# Fitting a nanobody to a Streptomyces YbjN domain

The surface this nanobody covers is built mostly from beta strands and their connecting loops. It belongs to a YbjN domain-containing protein from Streptomyces, and it mixes a nonpolar patch of tyrosine, leucine and methionine with many acidic side chains and a few arginines.

Target sequence: MAETAPRPPASAELEAALRSLDVADPAPRERWEGDAWVADWDGDVRGHDVYVLVMGARNHPGSARLMLDEFTFEDVRTEDVAELVRKAFTGDARVTRRRALLSRQLVLDVRAGSHTYSASVSGDSVDDLSTWARPLATP

Starting nanobody: QLQLVESGGGLVQAGGSLRLSCTASGSASVMGWFRQGPGKEREFVAVINVRFGNTYYVDSVKGRFTISRDNAKNTLYLQMNSLKSEDTAVYYCAAIPKRGSPGWYWGKGTRVTVSS

The two are predicted to dock like this:
Amino acid sequence: MAETAPRPPASAELEAALRSLDVADPAPRERWEGDAWVADWDGDVRGHDVYVLVMGARNHPGSARLMLDEFTFEDVRTEDVAELVRKAFTGDARVTRRRALLSRQLVLDVRAGSHTYSASVSGDSVDDLSTWARPLATP
Amino acid sequence: QLQLVESGGGLVQAGGSLRLSCTASGSASVMGWFRQGPGKEREFVAVINVRFGNTYYVDSVKGRFTISRDNAKNTLYLQMNSLKSEDTAVYYCAAIPKRGSPGWYWGKGTRVTVSS
């Protein structure tokens, strides 16, 4: 079948953020699988080895799911994707320690649009984070 | 070429549980499960980042399904609890390889039938 489906908007947002970060080959790899779509990108961002996955559905074009290495953001408004990604990788974001029930968490918070997006990782060792995220834990 | 082999499908009553397995022959950045119900398109179920272990689920299975991975066996699992008739589908193991062609590589699928 011809590839006439429109480009996933959140993938276009991811590419816009990557271009603004002056990375090599900023276009994500995109694929539709029925109603679902997925796009991924890997490469160097400001000296850090990074993997990004963004996913969504044709019938819910206004939101997406975003993985920045170990951090998963489950419900990101499409219009906020570019700002979220750019802020995470330019240091305009914060990692804090939090206690969640019976465990400690490291939580990445990024303000984009009118929202604060949060993603958590189990544990409290900053040294186990991806290299771009470690500096975000320093006050 | 990355090869994926699923197992564990079968017939189960509503409310029951089933565990699917998928063995991979190579390295992937992301692994996951998709499913295709009768007369429907293939749809996303769950993914896991191989390096970091973070996961994501479609809303309809959150709290009922758990994706996990045994790195030593290079095996992906899907634990399916509180099964419903709407979960009836062929379940496909999927992976995005670390190297090679972009997009998902697929197993042959394993059938899950949930009876009421």

Each variant applies one or more edits to the best design so far and is compared with it. All structures and effects on binding come from computation, not measurement.

## 1. Val30Arg

Val30Arg ranks far lower than the starting design. The binder's Val30 rests against the target's Tyr51 and Leu53, whereas the arginine variant has no reliably modelled position on the target. A long, charged side chain probably fits poorly into this compact, nonpolar contact.

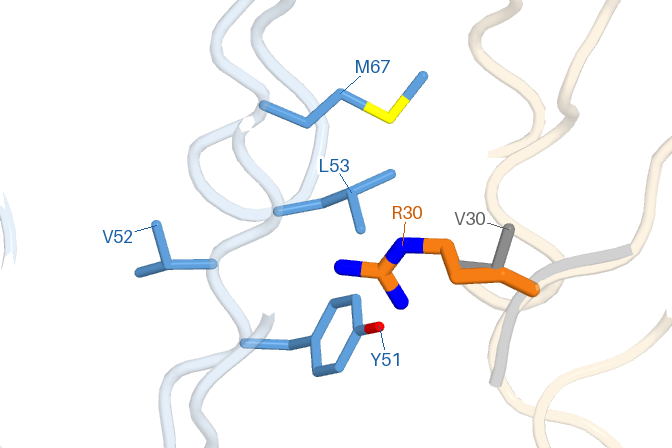
Val30Arg laid onto the earlier design's pose, with the old side chain in gray, the new one in orange and target residues Tyr51, Val52, Leu53 and Met67 in blue. Only one of the repeated predictions is pictured each time, with dashes for its possible hydrogen bonds; the text follows the consensus of the predictions, so the two can differ.

## 2. Ile96Asp

Ile96Asp is expected to hurt. Isoleucine lies against the target's Asp40. Aspartate gains a salt bridge to target Arg29 and a hydrogen bond to Tyr51, but puts its negative charge near Asp40, and binder Val30 loses touch with target Leu53. Repulsion and lost packing may outweigh the new bonds.

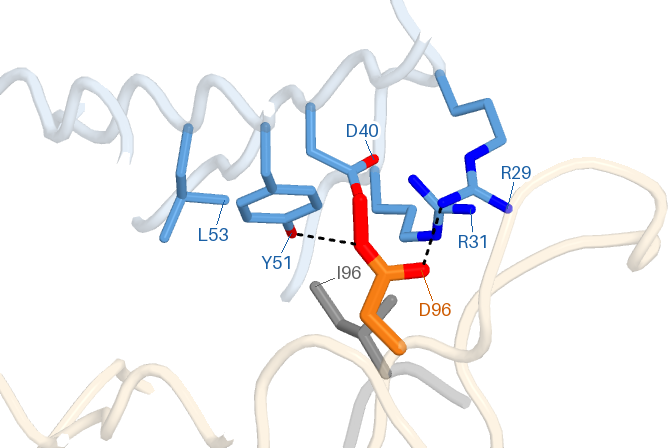
Ile96Asp among target residues Arg29, Asp40, Tyr51 and Leu53.

## 3. Asn54His and Trp104Phe

Together, Asn54His and Trp104Phe come out far behind in the prediction. The binder's Asn54 hydrogen bonds to the target's Thr72 and the backbone of Asp69 and Glu70, while binder Trp104 covers target Arg31, Glu33 and Val38. The variant yields no trustworthy complex, and the effects of the two edits cannot be separated.

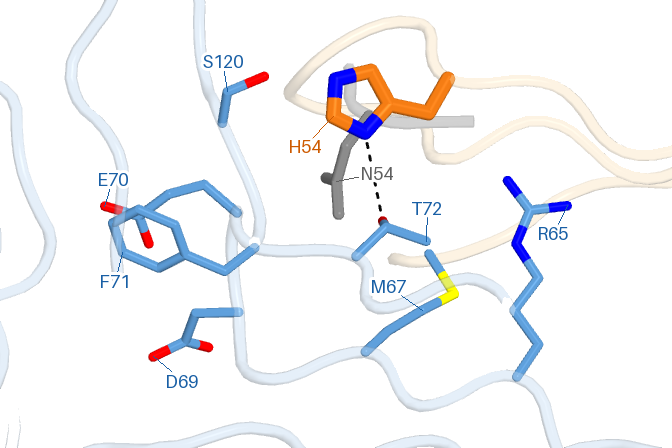
Asn54His beside target residues Asp69, Glu70 and Thr72.

## 4. Tyr56Arg

The predicted effect of Tyr56Arg is strongly negative. Tyrosine hydrogen bonds to the target's Arg65 and leans against both it and Glu74. With arginine, the binder's placement becomes uncertain, plausibly because a positive charge is unwelcome beside Arg65.

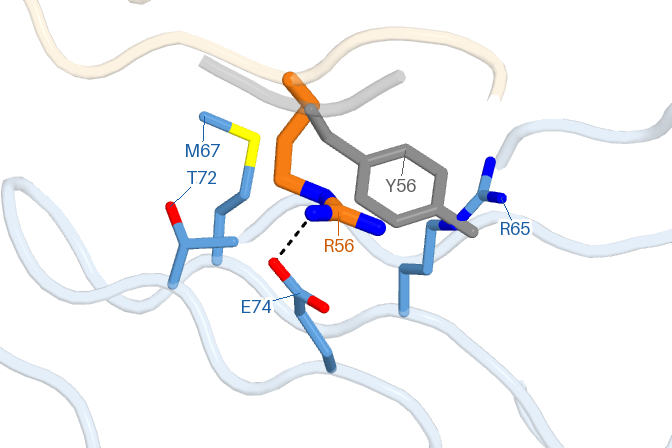
Tyr56Arg with target residues Arg65, Met67, Thr72 and Glu74.

## 5. Ser29Asn and Phe52Tyr

The variant with Ser29Asn and Phe52Tyr ranks higher and becomes the best design so far. Binder position 29 still meets the target's Tyr51, and the ring at 52 still lies against target Asp69, Glu70 and Ser130. A hydroxyl may suit those polar surroundings, but the unchanged contacts neither explain the gain nor single out an edit.

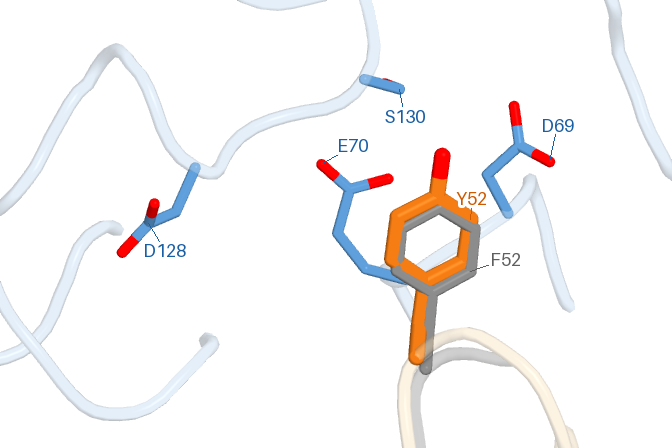
Phe52Tyr near target residues Asp69, Glu70, Asp128 and Ser130.

## 6. Asn54Asp and Ser101Gly

Asn54Asp with Ser101Gly is far inferior by the score. Beforehand, binder Asn54 bonds to the target's Asp69, Glu70 and Thr72, and binder Ser101 only grazes target Arg29. Afterwards, no dependable pose emerges. Aspartate adds charge and glycine loosens a backbone, but this pair cannot show which matters, or whether it takes both.

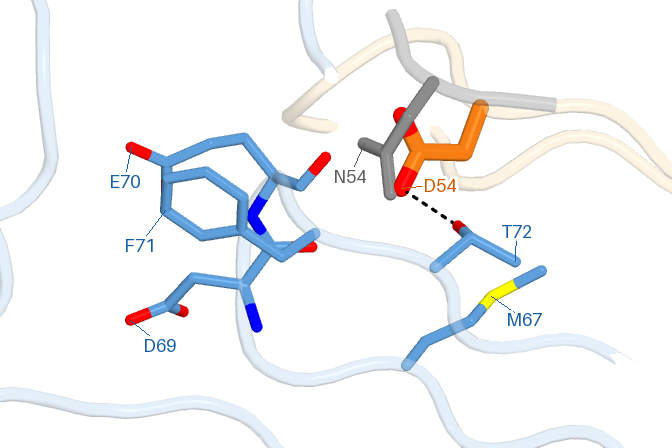
Asn54Asp next to target residues Met67, Asp69, Glu70 and Thr72.

## 7. Tyr56Leu

Tyr56Leu comes out ahead in the prediction and is carried forward. Leucine gives up the hydrogen bond to the target's Arg65 and the contact with Glu74, but stays against Arg65 and reaches Met55, Met67 and Thr72. A branched hydrocarbon seems to suit these methionines. Elsewhere, the backbone of binder Tyr57 now bonds to target Arg65, and binder Arg99 picks up target Asp25 and Trp41.

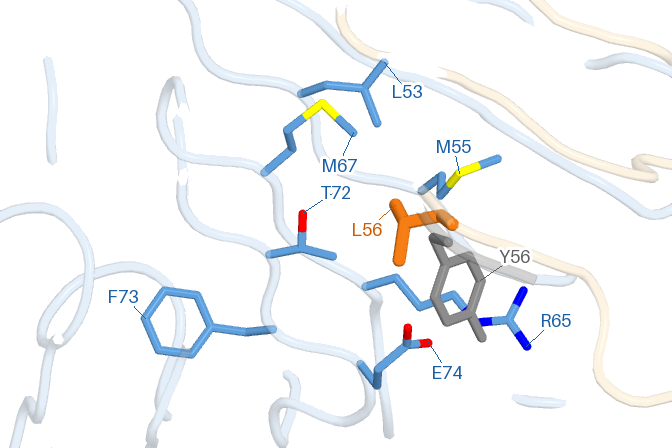
Tyr56Leu among target residues Met55, Arg65, Met67, Thr72 and Glu74.

## 8. Asn49Asp and Pro97Glu

Combining Asn49Asp and Pro97Glu has a negative predicted effect. Binder Asn49 contacts the target's Met67 and bonds to the Asp69 backbone, while the backbone of binder Pro97 bonds to target Arg29. Both replacements make only glancing contact, and binder Arg99 lets go of target Asp25 and Trp41. Lost hydrogen bonds and extra negative charge near an acidic surface could each contribute.

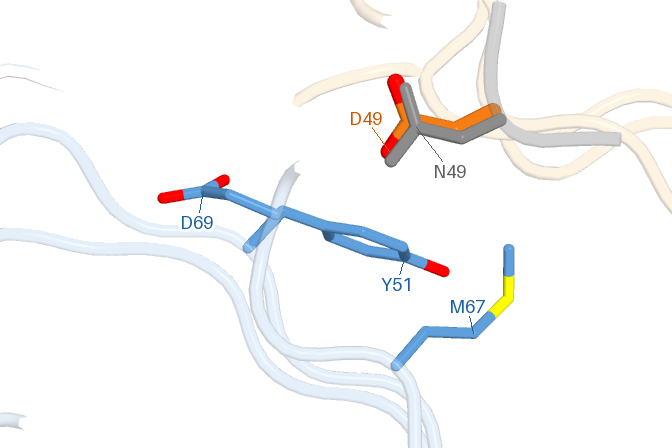
Asn49Asp facing target residues Tyr51, Met67 and Asp69.

## 9. Asn54Ile and Arg99Tyr

With Asn54Ile and Arg99Tyr, the design ranks much lower. Isoleucine cannot make the side-chain hydrogen bonds of binder Asn54. Binder Arg99 has a salt bridge to the target's Asp42, bonds to the backbone of Asp25 and Asp42, and contacts with Arg29 and Trp41, a role that neutral tyrosine is unlikely to fill. The variant cannot be placed with confidence, and either edit could be responsible.

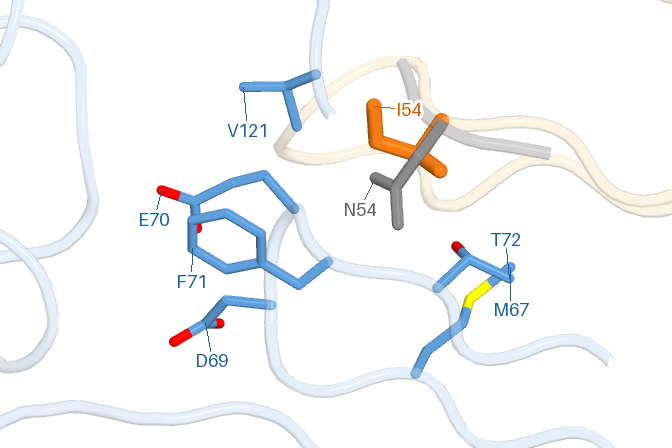
Asn54Ile alongside target residues Asp69, Glu70, Phe71 and Thr72.

## 10. Gly103Tyr and Trp104Phe

Gly103Tyr plus Trp104Phe is superior by the score, and both edits are kept. Where glycine has no steady contact, tyrosine lies along the target's Arg29, Glu30, Arg31 and Asp40 and hydrogen bonds to the backbone of Arg29, Val38 and Asp40. Phenylalanine retains tryptophan's contacts with target Arg31 and Val38, and binder Arg42 settles against target Glu33. The tyrosine's reach is a plausible explanation, though neither edit is tested alone.

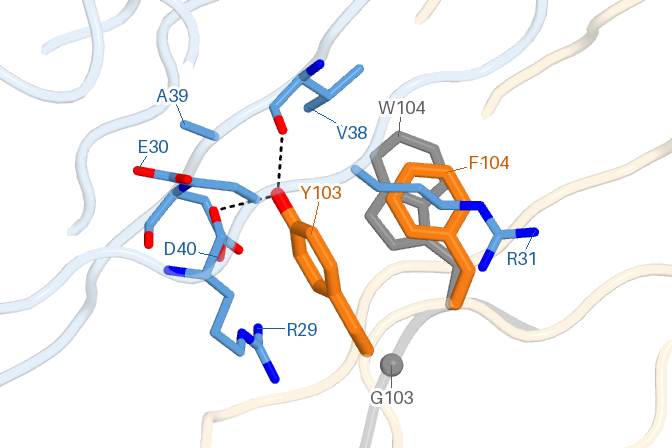
Gly103Tyr and Trp104Phe with target residues Arg29, Glu30, Arg31, Val38 and Asp40.

## 11. Ile96Met

Ile96Met ranks lower. In the best design so far, isoleucine lightly brushes the target's Arg29, Val38, Asp40, Tyr51 and Leu53. Methionine presses against Val38, but binder Lys98 and Arg99 lose contacts with target Arg29, and binder Tyr57 loses its bond to target Arg65. The longer side chain may nudge the interface out of alignment.

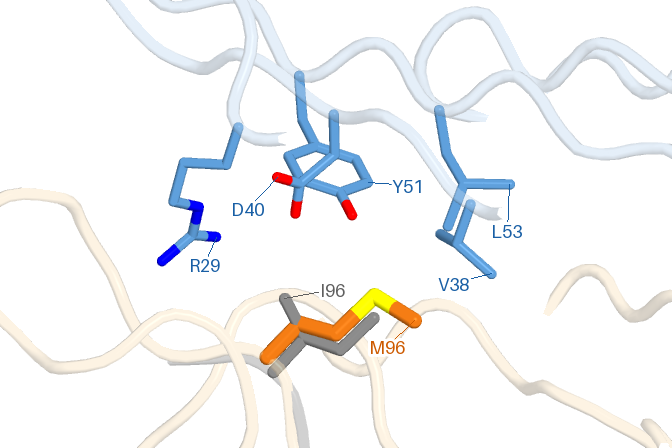
Ile96Met amid target residues Arg29, Val38, Asp40, Tyr51 and Leu53.

## 12. Asn49Arg

Asn49Arg comes out about level in the prediction and is not adopted. Asparagine's hydrogen bond to the backbone of target Asp69 gives way to a salt bridge with that residue and contacts with Tyr51 and Met67. Binder Arg42 also stops resting against target Glu33, so gains and losses may cancel.

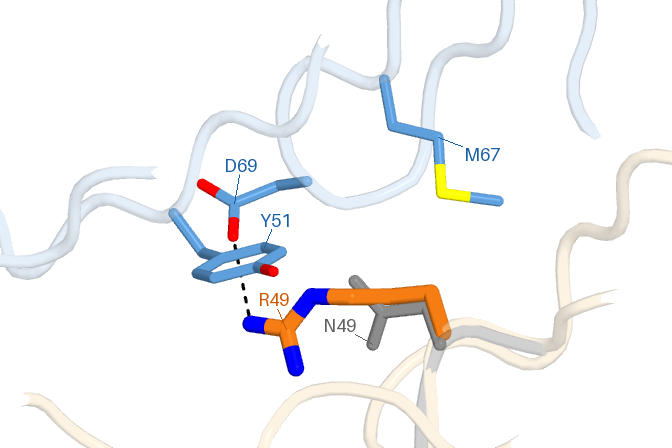
Asn49Arg near target residues Tyr51, Met67 and Asp69.

## 13. Asn29Ile and Asn49Arg

Pairing Asn29Ile with Asn49Arg is expected to hurt badly. Isoleucine still touches the target's Tyr51, while arginine meets Tyr51 and Met67 but makes no bond to Asp69. Binder Arg42 loses its salt bridge to target Glu33, and binder Tyr52 leaves target Ser130. Since Asn49Arg alone is roughly neutral, suspicion falls on the isoleucine or on the combination.

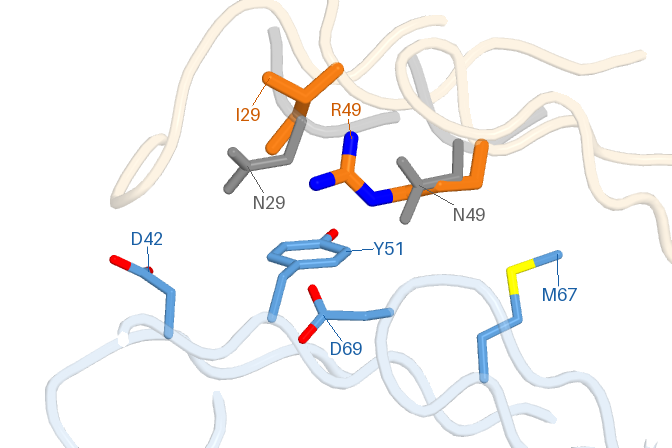
Asn49Arg and Asn29Ile with target residues Asp42, Tyr51, Met67 and Asp69.

## 14. Asn29Glu and Tyr52Asn

Asn29Glu and Tyr52Asn leave the design far behind in the prediction. Binder Asn29 sits against the target's Tyr51 and binder Tyr52 spans target Asp69, Glu70 and Ser130, but the edited nanobody finds no convincing arrangement. Losing the ring, adding an acid, or both could be the cause.

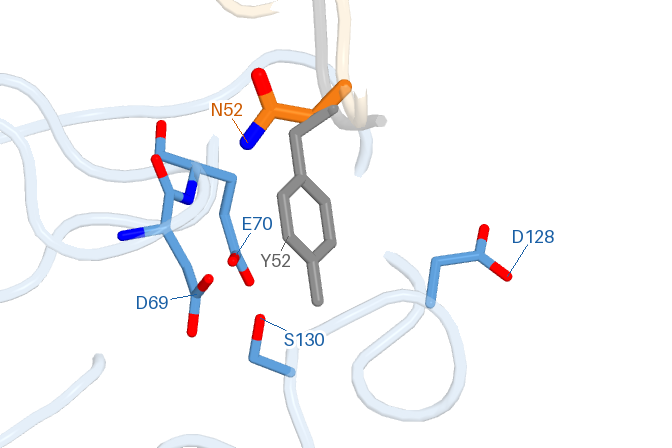
Tyr52Asn beside target residues Asp69, Glu70, Asp128 and Ser130.

## 15. Asn54Asp

On its own, Asn54Asp ranks about the same, so asparagine stays. Aspartate loses the bonds to the backbone of target Asp69 and Glu70, but keeps the bond to Thr72, remains against Glu70 and adds Met67. The drop in variant 6 may therefore reflect Ser101Gly, the pairing, or an earlier design less tolerant of aspartate.

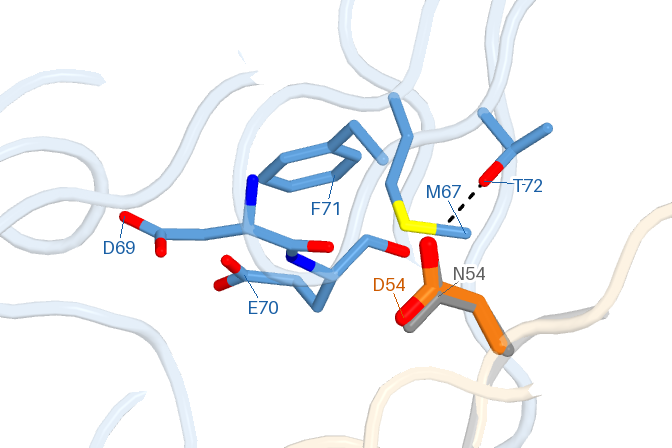
Asn54Asp with target residues Met67, Asp69, Glu70 and Thr72.

## 16. Asn29Ser and Phe104Trp

Asn29Ser and Phe104Trp, both returns to starting residues, are together far inferior by the score. Binder position 29 still meets the target's Tyr51, and 104 still meets Arg31 and Val38. However, binder Lys98 and Arg99 lose contacts with target Arg29, and Arg99 loses its bond to target Asp25. The cost may be indirect, and it cannot be assigned to one edit.

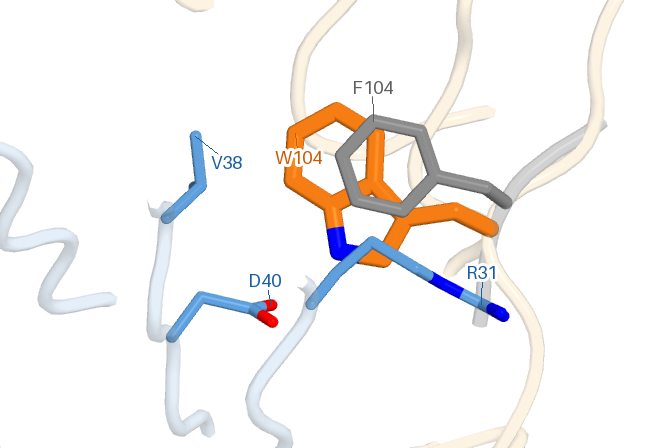
Phe104Trp next to target residues Arg31, Val38 and Asp40.

## What this target wants from a binder

The best design overall is variant 10, which carries Ser29Asn, Phe52Tyr, Tyr56Leu, Gly103Tyr and Trp104Phe. It ranks far higher than the start, and its interface is predicted with confidence.

Final sequence: QLQLVESGGGLVQAGGSLRLSCTASGSANVMGWFRQGPGKEREFVAVINVRYGNTLYVDSVKGRFTISRDNAKNTLYLQMNSLKSEDTAVYYCAAIPKRGSPYFYWGKGTRVTVSS

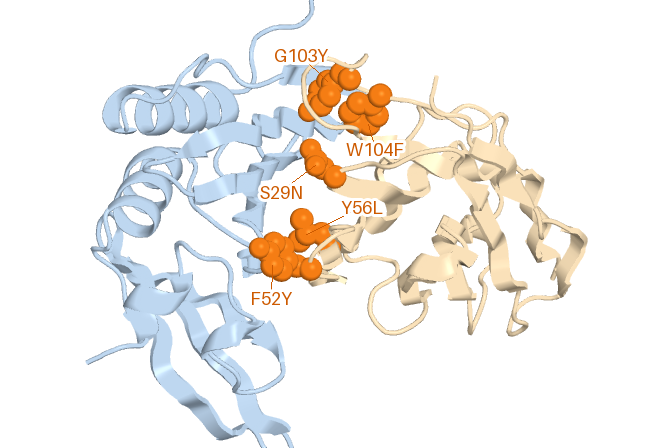
The whole final complex, with the target in pale blue, the binder in pale orange and side chains that differ from the start as orange spheres.

The predictions favor modest nonpolar side chains over the target's strands: binder Val30 against target Tyr51 and Leu53, and binder Leu56 against target Met55 and Met67. Leucine at 56 is the only gain traced to a single edit. At binder position 96, isoleucine is preferred to aspartate or methionine despite its light contact.

Around that patch, the favored design relies on polar bonds and rings. The binder's Asn49, Tyr52 and Asn54 engage the target's loop at Asp69 and Glu70, with arginine tolerated at 49 and aspartate at 54 as single edits. Binder Arg99 pairs with target Asp42, while binder Tyr103 and Phe104 cover the strands bearing target Arg31 and Val38. The binder's Asn29 and Tyr52 are best kept together, as are Tyr103 and Phe104, because their gains come in pairs.

The predictions argue against arginine at binder position 30 or 56, an acid at 96, and acids at 49 and 97 together. Every variant that replaces binder Asn29 also falls far behind, though always alongside another edit. A new salt bridge does not ensure a better prediction here, so judge each edit by what it preserves across the whole interface as well as by what it adds.